# A Minibinder on a Type 11 Methyltransferase, Read One Mutation at a Time

The target is a type 11 methyltransferase from Methanomicrobiaceae, possibly just one domain of it. Enzymes of this family typically move methyl groups from a donor molecule to a substrate.

Target sequence: MPQGEHRSPAEKAESMARVSRGLFAPAYPAIAGRIKEFCGISEGICIDAGAGSGMLGISLAKITGLEVVLMDLLPENRKYAEENTRQEKLDDRCRFVQGDITDMPFEDEYADLVISRGSIFFWDDLKSAFTEILRVLKPGGKTFIGGGFGDAETRDYICGEMAKEDPEWGKDNEDGKKKTVDNRIRILMALEEAEIFYKCISDDSGFWIVLEKQRSLR

The binder is a 65-residue minibinder made of three helices joined by loops.

Starting design: MKYLGEDHPLVIEMKKLFIELIKKSKRSKSVADMLYFNLIDKLTEEQVKILISFAKKQIKEIEKQ

Co-folded model of the target and the binder:
């Protein structure tokens, strides 16, 4: 059933906001903790690319001093992101910006960190997206872009709860396995073709691409 | 949906090409991670052929420099 194929932008935003506040809510603090630990960046500017209702970026702001820009292509996500920001009393450090990952509305070397969960698999032009991410990153800036649940315990909890609501959810099938591998191949090929330095994480936290913008040649 | 085994000639060719790419690449760590990651899971013939074509192209690009 292609439920998401024909939903309006407003329906997509509402659906994602509901899912992010509900069953998937524990993933965001778990992933944020992983980002803080791995990237070691707690001050400056972070862009949450494909932020949706902002749960990941907000979760990171809660445990750091970062200013977080919640960027999403769908302007319909603004009201949910702003509502979530207000609920956490982070209006002074989080803001929503409508933006396209392939043409972000920021100057060169704007951000210390770019994060994203679950969006990269829908980016049509990965080379343009990665090039734009490198443009907006400061020298020494990093990314944490991919998908996952942050740790094994959170994954097991969410998967267990999803199975109660939909016994078929998360069950392996041949099409799902192939799509996952196709996506990973597409991502890795784009990074290599663009000659981008990166680290790939594939573990209990998820699958993550950590770009590191090279410092200026001296 | 058919996955190729590790002994399949195309998989062997793919692995050899990626090892060569690792040796030649300025990003050898990242290429090694790509090889390791893509060889953990079972791959279809289509996926293996894509990776072979990619590795050959990247090696040629490096050799032009």
């Amino acid at each position: 059933m292609p439920q998401g194929e024909h939903r309006s932008p407003a329906e997509k935003a509402e659906s994602m906001a509901r899912v992010s506040r509900g069953l998937f809510a524990p993933a965001y603090p778990a992933i944020a903790g992983r980002i803080k630990e791995f990237c070691g960046i707690s001050e400056g500017i972070c862009i949450d690319a494909g932020a949706g209702s902002g749960m990941l970026g907000i979760s990171l702001a809660k445990i750091t001093g970062l200013e977080v820009v919640l960027m999403d292509l769908l302007p319909e996500n603004r009201k949910y992101a702003e509502e979530n920001t207000r609920q956490e009393k982070l209006d002074d450090r989080c803001r929503f910006v409508q933006g396209d990952i392939t043409d972000m509305p920021f100057e060169d070397e704007y951000a210390d960190l770019v994060i994203s969960r679950g969006s990269i698999f829908f980016w049509d032009d990965l080379k343009s997206a990665f090039t734009e991410i490198l443009r907006v990153l400061k020298p020494g800036g990093k990314t944490f872009i991919g998908g996952g649940f942050g740790d094994a315990e959170t994954r097991d909890y969410i998967c267990g709860e999803m199975a109660k609501e939909d016994p078929e959810w998360g069950k392996d099938n041949e099409d799902g396995k192939k799509k996952t591998v196709d996506n990973r191949i597409r991502i890795l090929m784009a990074l290599e073709e663009a000659e981008i330095f990166y680290k790939c994480i594939s573990d209990d936290s998820g699958f993550w691409i950590v770009l590191e913008k090279q410092r200026s040649l001296r | 949906m058919k996955y190729l085994g590790e002994d399949h000639p195309l998989v062997i060719e793919m692995k050899k090409l990626f090892i060569e790419l690792i040796k030649k690449s300025k990003r050898s760590k990242s290429v090694a991670d790509m090889l390791y990651f893509n060889l953990i899971d079972k791959l279809t013939e289509e996926q293996v052929k894509i990776l072979i074509s990619f590795a050959k192209k990247q090696i040629k690009e490096i050799e032009k420099q």

Every structure and every outcome here is computed from modelled complexes, not measured in a lab.

In the starting model, the binder's second and third helices do most of the work. They lie against a target helical region running from about Glu174 to Glu193, and against the loop that follows it, up to Tyr198. That surface mixes greasy residues (Val181, Ile185, Leu188, Met189) with many acids and a few bases. Binder Ile50, Leu51 and Phe54 pack on the greasy part. Around them, binder Arg27 pairs with target Glu192, binder Glu46 pairs with target Lys178, and binder Tyr3 hydrogen-bonds to target Glu174.

Each design below changes the running best. A mutation is carried forward only if the predicted outcome improves.

1. K42D reverses a charge in the loop between the binder's second and third helices, and it is predicted to be severely harmful. The starting design remains the running best. Lys42 has no steady contact with the target, and with Asp42 the model no longer settles on a reliable placement. No lost contact explains this. One inference is that a negative charge is unwelcome near a target surface so rich in acids.

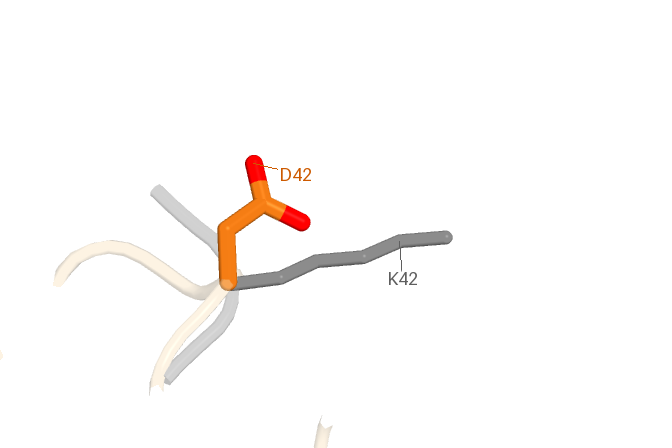
Close-up of K42D, with the old side chain gray and the new one orange, laid onto the earlier design's pose; no target residue is close enough to be drawn in blue. Here and below, any dashes link polar atoms that lie close in one sampled model; a bond that most other predictions lack is treated as absent in the text.

2. V31F, on the binder's second helix, brings a large predicted loss, so the starting design stays the running best. Val31 packs on target Glu192. In the new model the binder sits differently: Phe31 packs on target Arg184 and Phe207, and its own backbone hydrogen-bonds to target Ser202. The ring does find partners, but in a different arrangement, and the contacts don't say why that arrangement should be so much weaker.

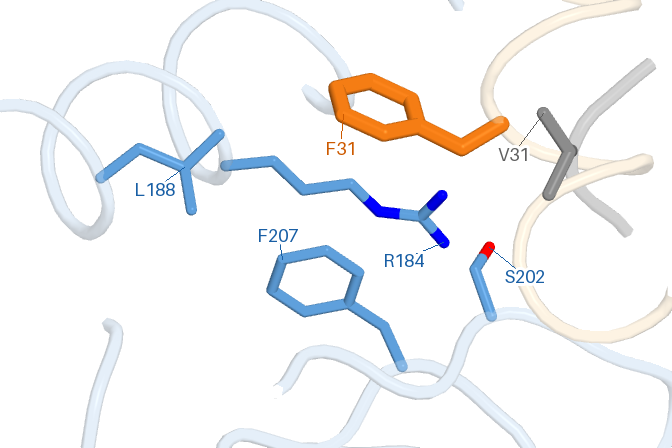
Close-up of V31F, with the old binder laid onto the new pose, showing target Arg184, Leu188, Ser202 and Phe207.

3. S30L, one position earlier on the same helix, is expected to reduce affinity, and the running best is unchanged. Ser30 packs on target Tyr198, and its side chain hydrogen-bonds to that residue's backbone. Leu30 lands in a different pose, packing on target Val181 and Arg184 while its backbone hydrogen-bonds to target Ser202. A leucine side chain cannot form a hydrogen bond, so losing the one to Tyr198 may contribute, though the whole pose has changed too.

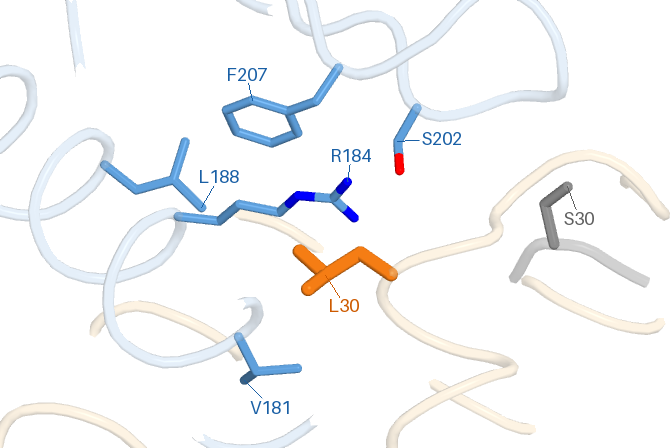
Close-up of S30L, with the old binder laid onto the new pose, showing target Val181, Arg184, Leu188, Ser202 and Phe207.

4. M1P, at the very start of the binder, is predicted to be helpful and becomes the new running best. Met1 packs on target Lys178, whereas Pro1 packs on target Glu174. Elsewhere, binder Arg27 gains packing on target Ile196. These are modest changes, and they don't clearly account for the improvement.

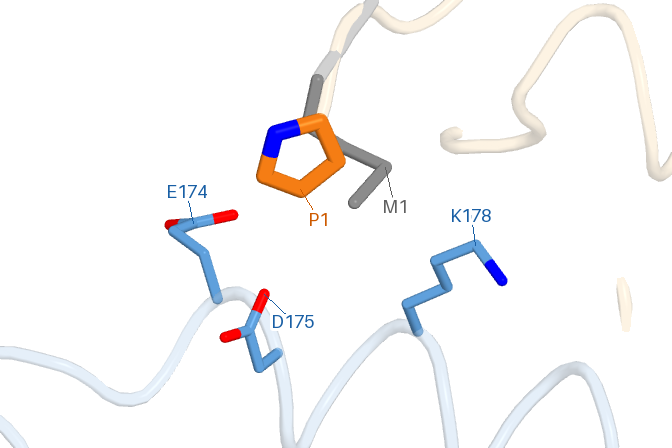
Close-up of M1P, showing target Glu174, Asp175 and Lys178.

5. E46N, on the binder's third helix, makes predicted binding much weaker, so the M1P design is kept. Glu46 forms a salt bridge with target Lys178 in the starting model and sits only lightly against it in the running best. With Asn46, the placement of the binder becomes unreliable. Asparagine is polar but uncharged, so a likely factor is the loss of attraction between a negative side chain and the positive Lys178.

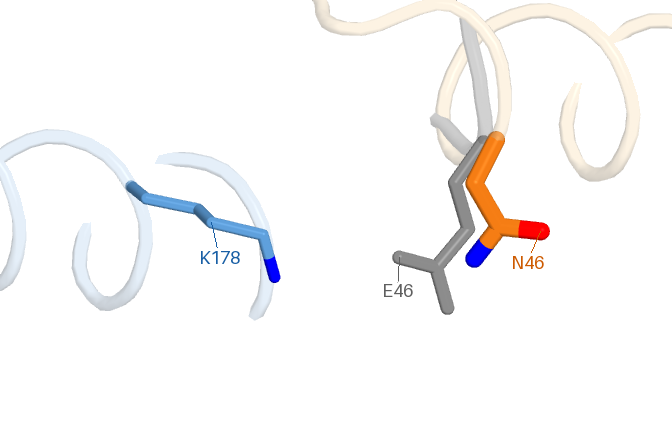
Close-up of E46N, laid onto the earlier design's pose, showing target Lys178.

6. M14L, on the binder's first helix, is predicted to be strongly harmful, and the running best stands. Met14 makes no steady contact with the target, and the model with Leu14 gives no dependable pose. Both side chains are greasy and similar in size. The contacts offer no explanation for so large an effect.

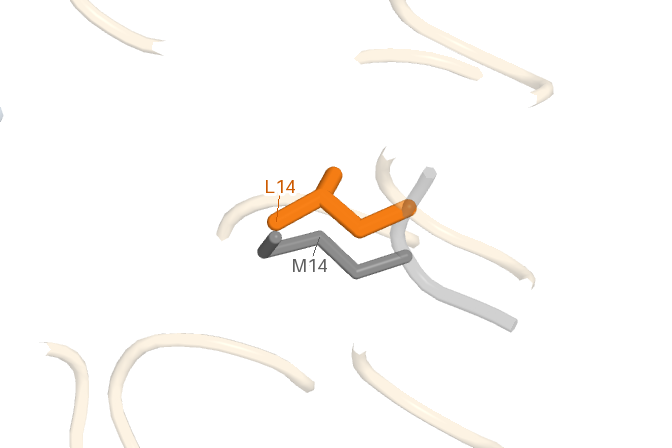
Close-up of M14L; no target residue is close enough to be drawn.

7. R27K keeps the positive charge on the second helix, yet a predicted loss follows and the mutation is dropped. Arg27 has a salt bridge with target Glu192 and packs on target Glu195, Ile196, Phe197 and Tyr198. Lys27 keeps the salt bridge and most of the packing, and its side chain adds hydrogen bonds to the backbones of target Leu191 and Ile196. Binder Lys57 also gains a salt bridge with target Glu193. What goes missing is the packing on Tyr198. Charge alone therefore seems insufficient here, and arginine's larger side chain may suit the site better.

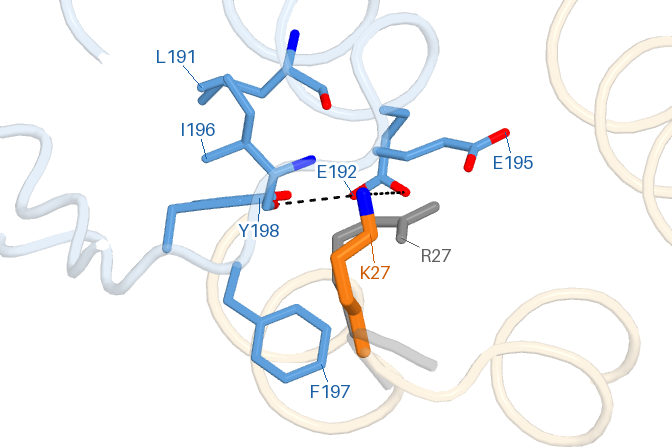
Close-up of R27K, showing target Leu191, Glu192, Glu195, Ile196, Phe197 and Tyr198.

8. V31F returns, this time alongside M1P, and is expected to enhance affinity; the running best now carries both mutations. Val31 packs only on target Glu192, while Phe31 packs on target Leu188, Met189 and Glu192. Binder Ser28 gains a hydrogen bond to Glu192, and binder Leu39 gains packing on target Val181. In exchange, the Ser30 hydrogen bond to the backbone of Tyr198 is lost, along with packing by binder Phe18 and Asn38. A plausible reading is that the larger aromatic side chain covers more greasy surface in this pose, which it did not do in design 2.

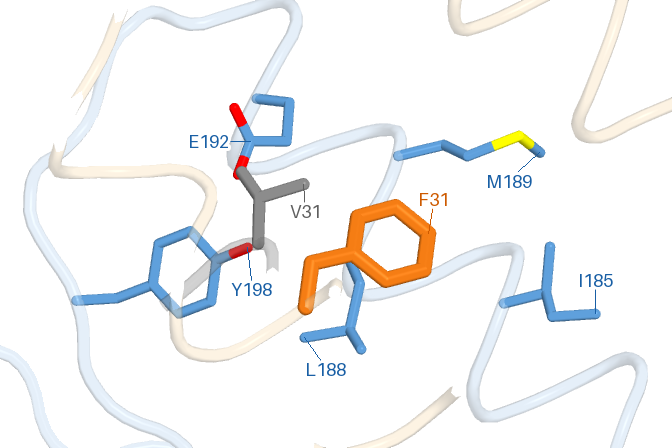
Close-up of V31F in the M1P background, showing target Ile185, Leu188, Met189, Glu192 and Tyr198.

9. K2N, in the binder's opening loop, carries a large predicted loss, leaving the running best as it was. Neither Lys2 nor Asn2 has a steady contact with the target, but the binder adopts a different pose. The mutation removes a positive charge. Whether that is the cause cannot be read from the contacts.

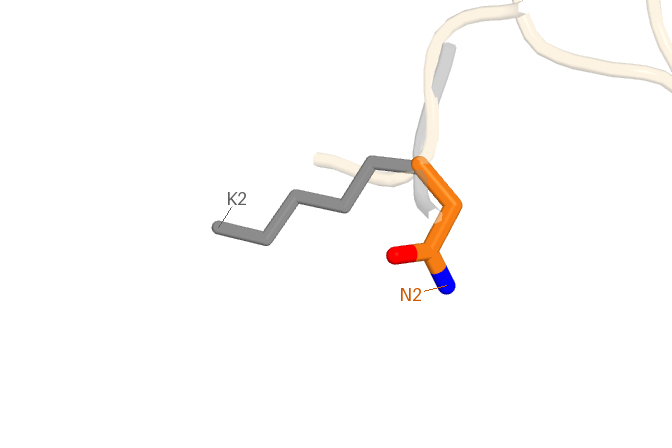
Close-up of K2N, with the old binder laid onto the new pose; no target residue is close enough to be drawn.

10. L51F, on the third helix, is predicted to be very harmful and is not carried forward. Leu51 and Phe51 both pack on target Ile185, so the bulkier ring gains no new partner. Around it, binder Ser30, Phe31 and Asn38 pick up hydrogen bonds to the target, while Arg27 loses its packing on Tyr198 and Glu46 loses its salt bridge with Lys178. The extra bulk may fit poorly at this spot.

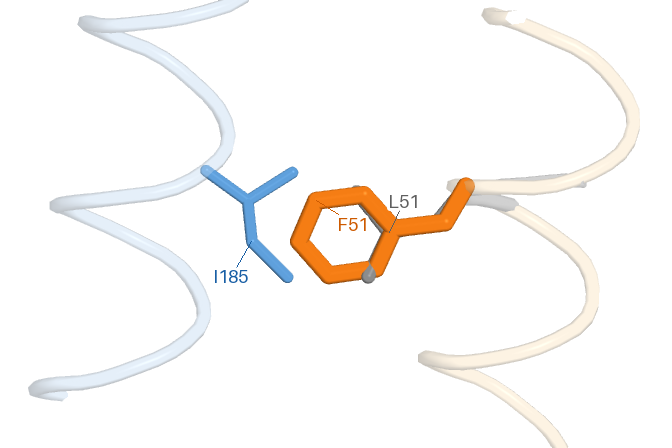
Close-up of L51F, showing target Ile185.

11. I50F, the neighbouring position, also makes predicted binding far weaker, and the running best holds. Ile50 packs on target Met189. Phe50 reaches more of the target, packing on Ile185, Leu188, Met189 and Glu192, but the binder shifts. Binder Arg27 then loses its salt bridge with Glu192 and its packing on Glu195 and Ile196, while Lys57 pairs with Glu192 instead. More greasy contact at one position may be poor value if its size disturbs the contacts around it.

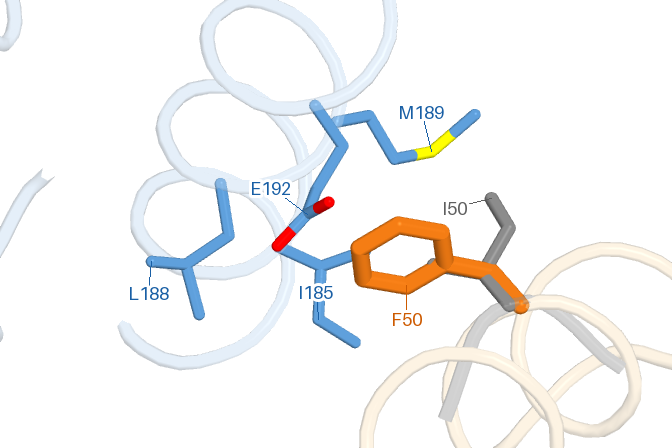
Close-up of I50F, with the old binder laid onto the new pose, showing target Ile185, Leu188, Met189 and Glu192.

12. S30P, on the second helix, is predicted to be helpful, giving a running best with M1P, V31F and S30P. Ser30 had already lost its hydrogen bond when V31F came in, and was packing on target Tyr198 and Lys199. Pro30 keeps the packing on Tyr198. Phe31's backbone now hydrogen-bonds to Tyr198, and binder Lys57 gains a salt bridge with target Glu193, while Arg27 gives up its packing on Tyr198. With no side-chain hydrogen bond left to lose, the swap may cost little, and the new contacts may add something.

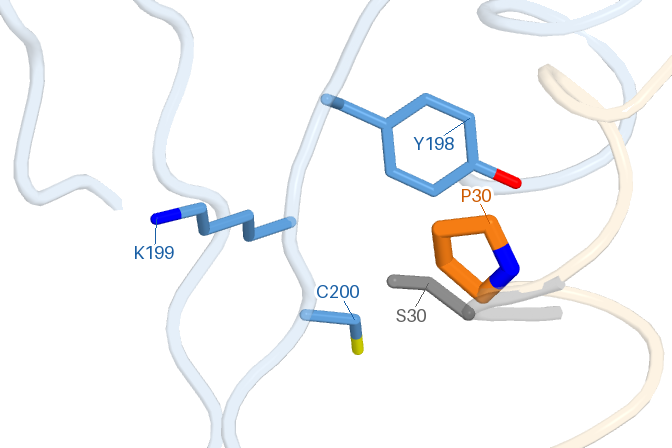
Close-up of S30P, showing target Tyr198, Lys199 and Cys200.

13. L43A trims a side chain in the loop before the third helix, and a large loss is predicted, so the running best is retained. Leu43 only grazes target Val181 and Ile185, and Ala43 has no steady contact at all. The likely cost is some greasy cover over those two residues, although the contact was light for so large an effect.

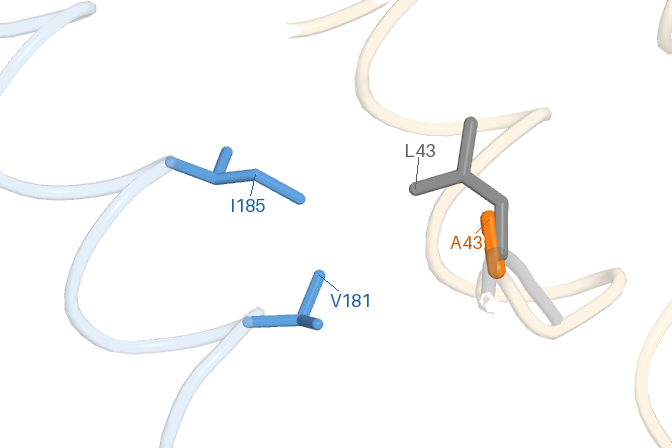
Close-up of L43A, showing target Val181 and Ile185.

14. N38L, late in the second helix, is expected to reduce affinity sharply, and the mutation is set aside. Asn38 lightly touches target Ser202. With Leu38 the model finds no trustworthy placement. Swapping a polar side chain for a greasy one beside a polar serine may be a poor match, but so slight a contact cannot explain the whole drop.

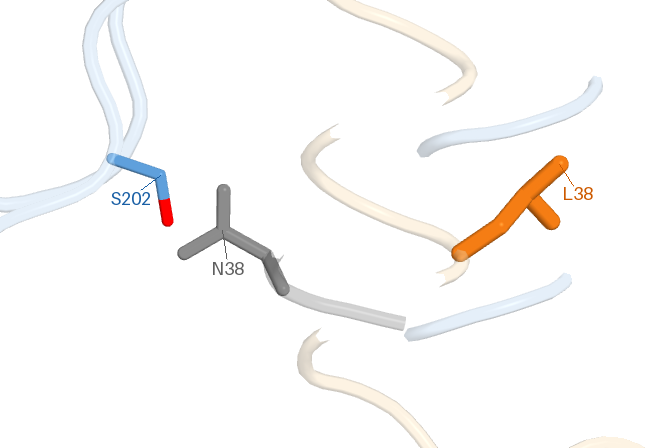
Close-up of N38L, laid onto the earlier design's pose, showing target Ser202.

15. E63D, near the end of the third helix, is predicted to be harmless, with no meaningful change, so the running best stays in place. Neither Glu63 nor Asp63 has a steady contact with the target. The charge is preserved and the side chain is only slightly shorter, which fits the flat result. Binder Pro1 does lose its packing on target Glu174, without visible penalty.

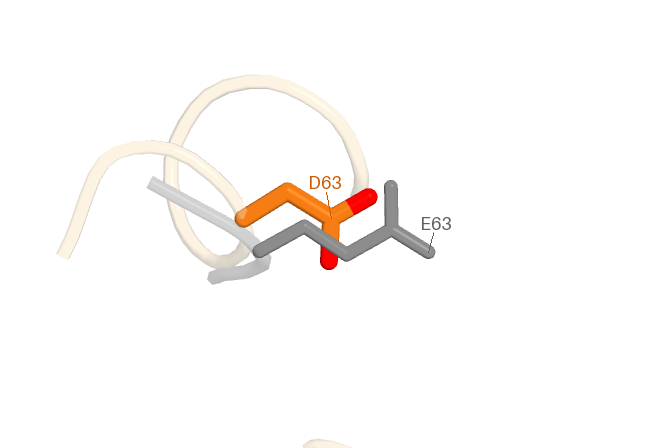
Close-up of E63D; no target residue is close enough to be drawn.

16. Y3F, in the opening loop, leaves predicted binding about level, and the running best keeps its tyrosine. Tyr3 hydrogen-bonds to target Glu174. Phe3 lacks the hydroxyl group and instead packs on target Glu174 and Lys177. The added packing may roughly offset the lost hydrogen bond.

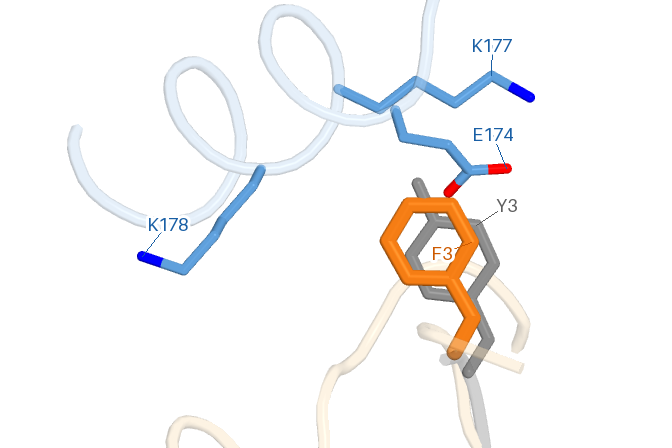
Close-up of Y3F, showing target Glu174, Lys177 and Lys178.

17. Q47F, in the middle of the third helix, is predicted to be severely harmful, and the running best is unchanged. Gln47 packs on target Val181 and Ile185, and its side chain hydrogen-bonds both to Asp182 and to the backbone of Lys178. Phe47 packs on Asp182 and Ile185 but keeps neither hydrogen bond. A phenylalanine side chain cannot replace them, which is probably a good part of the loss.

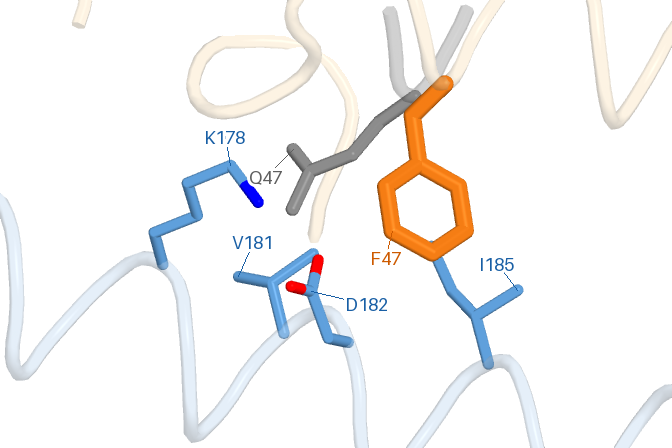
Close-up of Q47F, showing target Lys178, Val181, Asp182 and Ile185.

The best design overall is the one carrying M1P, S30P and V31F. Its predicted binding is far stronger than the starting design's, and its modelled pose is a confident one.

Final design: PKYLGEDHPLVIEMKKLFIELIKKSKRSKPFADMLYFNLIDKLTEEQVKILISFAKKQIKEIEKQ

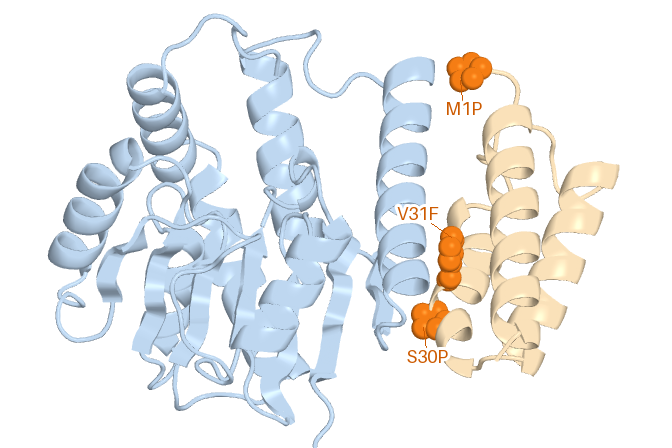
The whole final complex, with the target in pale blue, the binder in pale orange, and the side chains that differ from the start as orange spheres.

What does this target want from a binder? The predictions favor a greasy core of well-sized side chains, ringed by polar and charged ones matched to their partners.

The core sits over target Val181, Ile185, Leu188 and Met189. In the final model, binder Phe31, Met34, Leu39, Ile50, Leu51 and Phe54 all pack there. Size has to suit the position: phenylalanine is favored at 31 once M1P is present, but not at 50 or 51. Even at 31 it was predicted to be harmful in the original background, so that preference depends on context and pose. Leu43 is also best left unshortened.

Around the core, position 47 favors glutamine, which can hydrogen-bond to Asp182 and to the backbone of Lys178. Position 46 favors a negative charge facing Lys178. Position 27 favors arginine over lysine, packed against Glu195, Ile196 and Phe197. Position 3 tolerates either tyrosine or phenylalanine. At position 30, beside Tyr198, proline is favored in the later background, while leucine fared worse in the original one. Proline is also favored at position 1, for reasons the contacts leave unclear.

The predictions advise against putting a negative charge at 42, a greasy side chain at 38, or bulk in the core without checking what it displaces. They also counsel care away from the interface: K2N and M14L touch nothing steadily on the target, yet both are predicted to be costly, while E63D is not. A residue without contacts is not automatically free to change.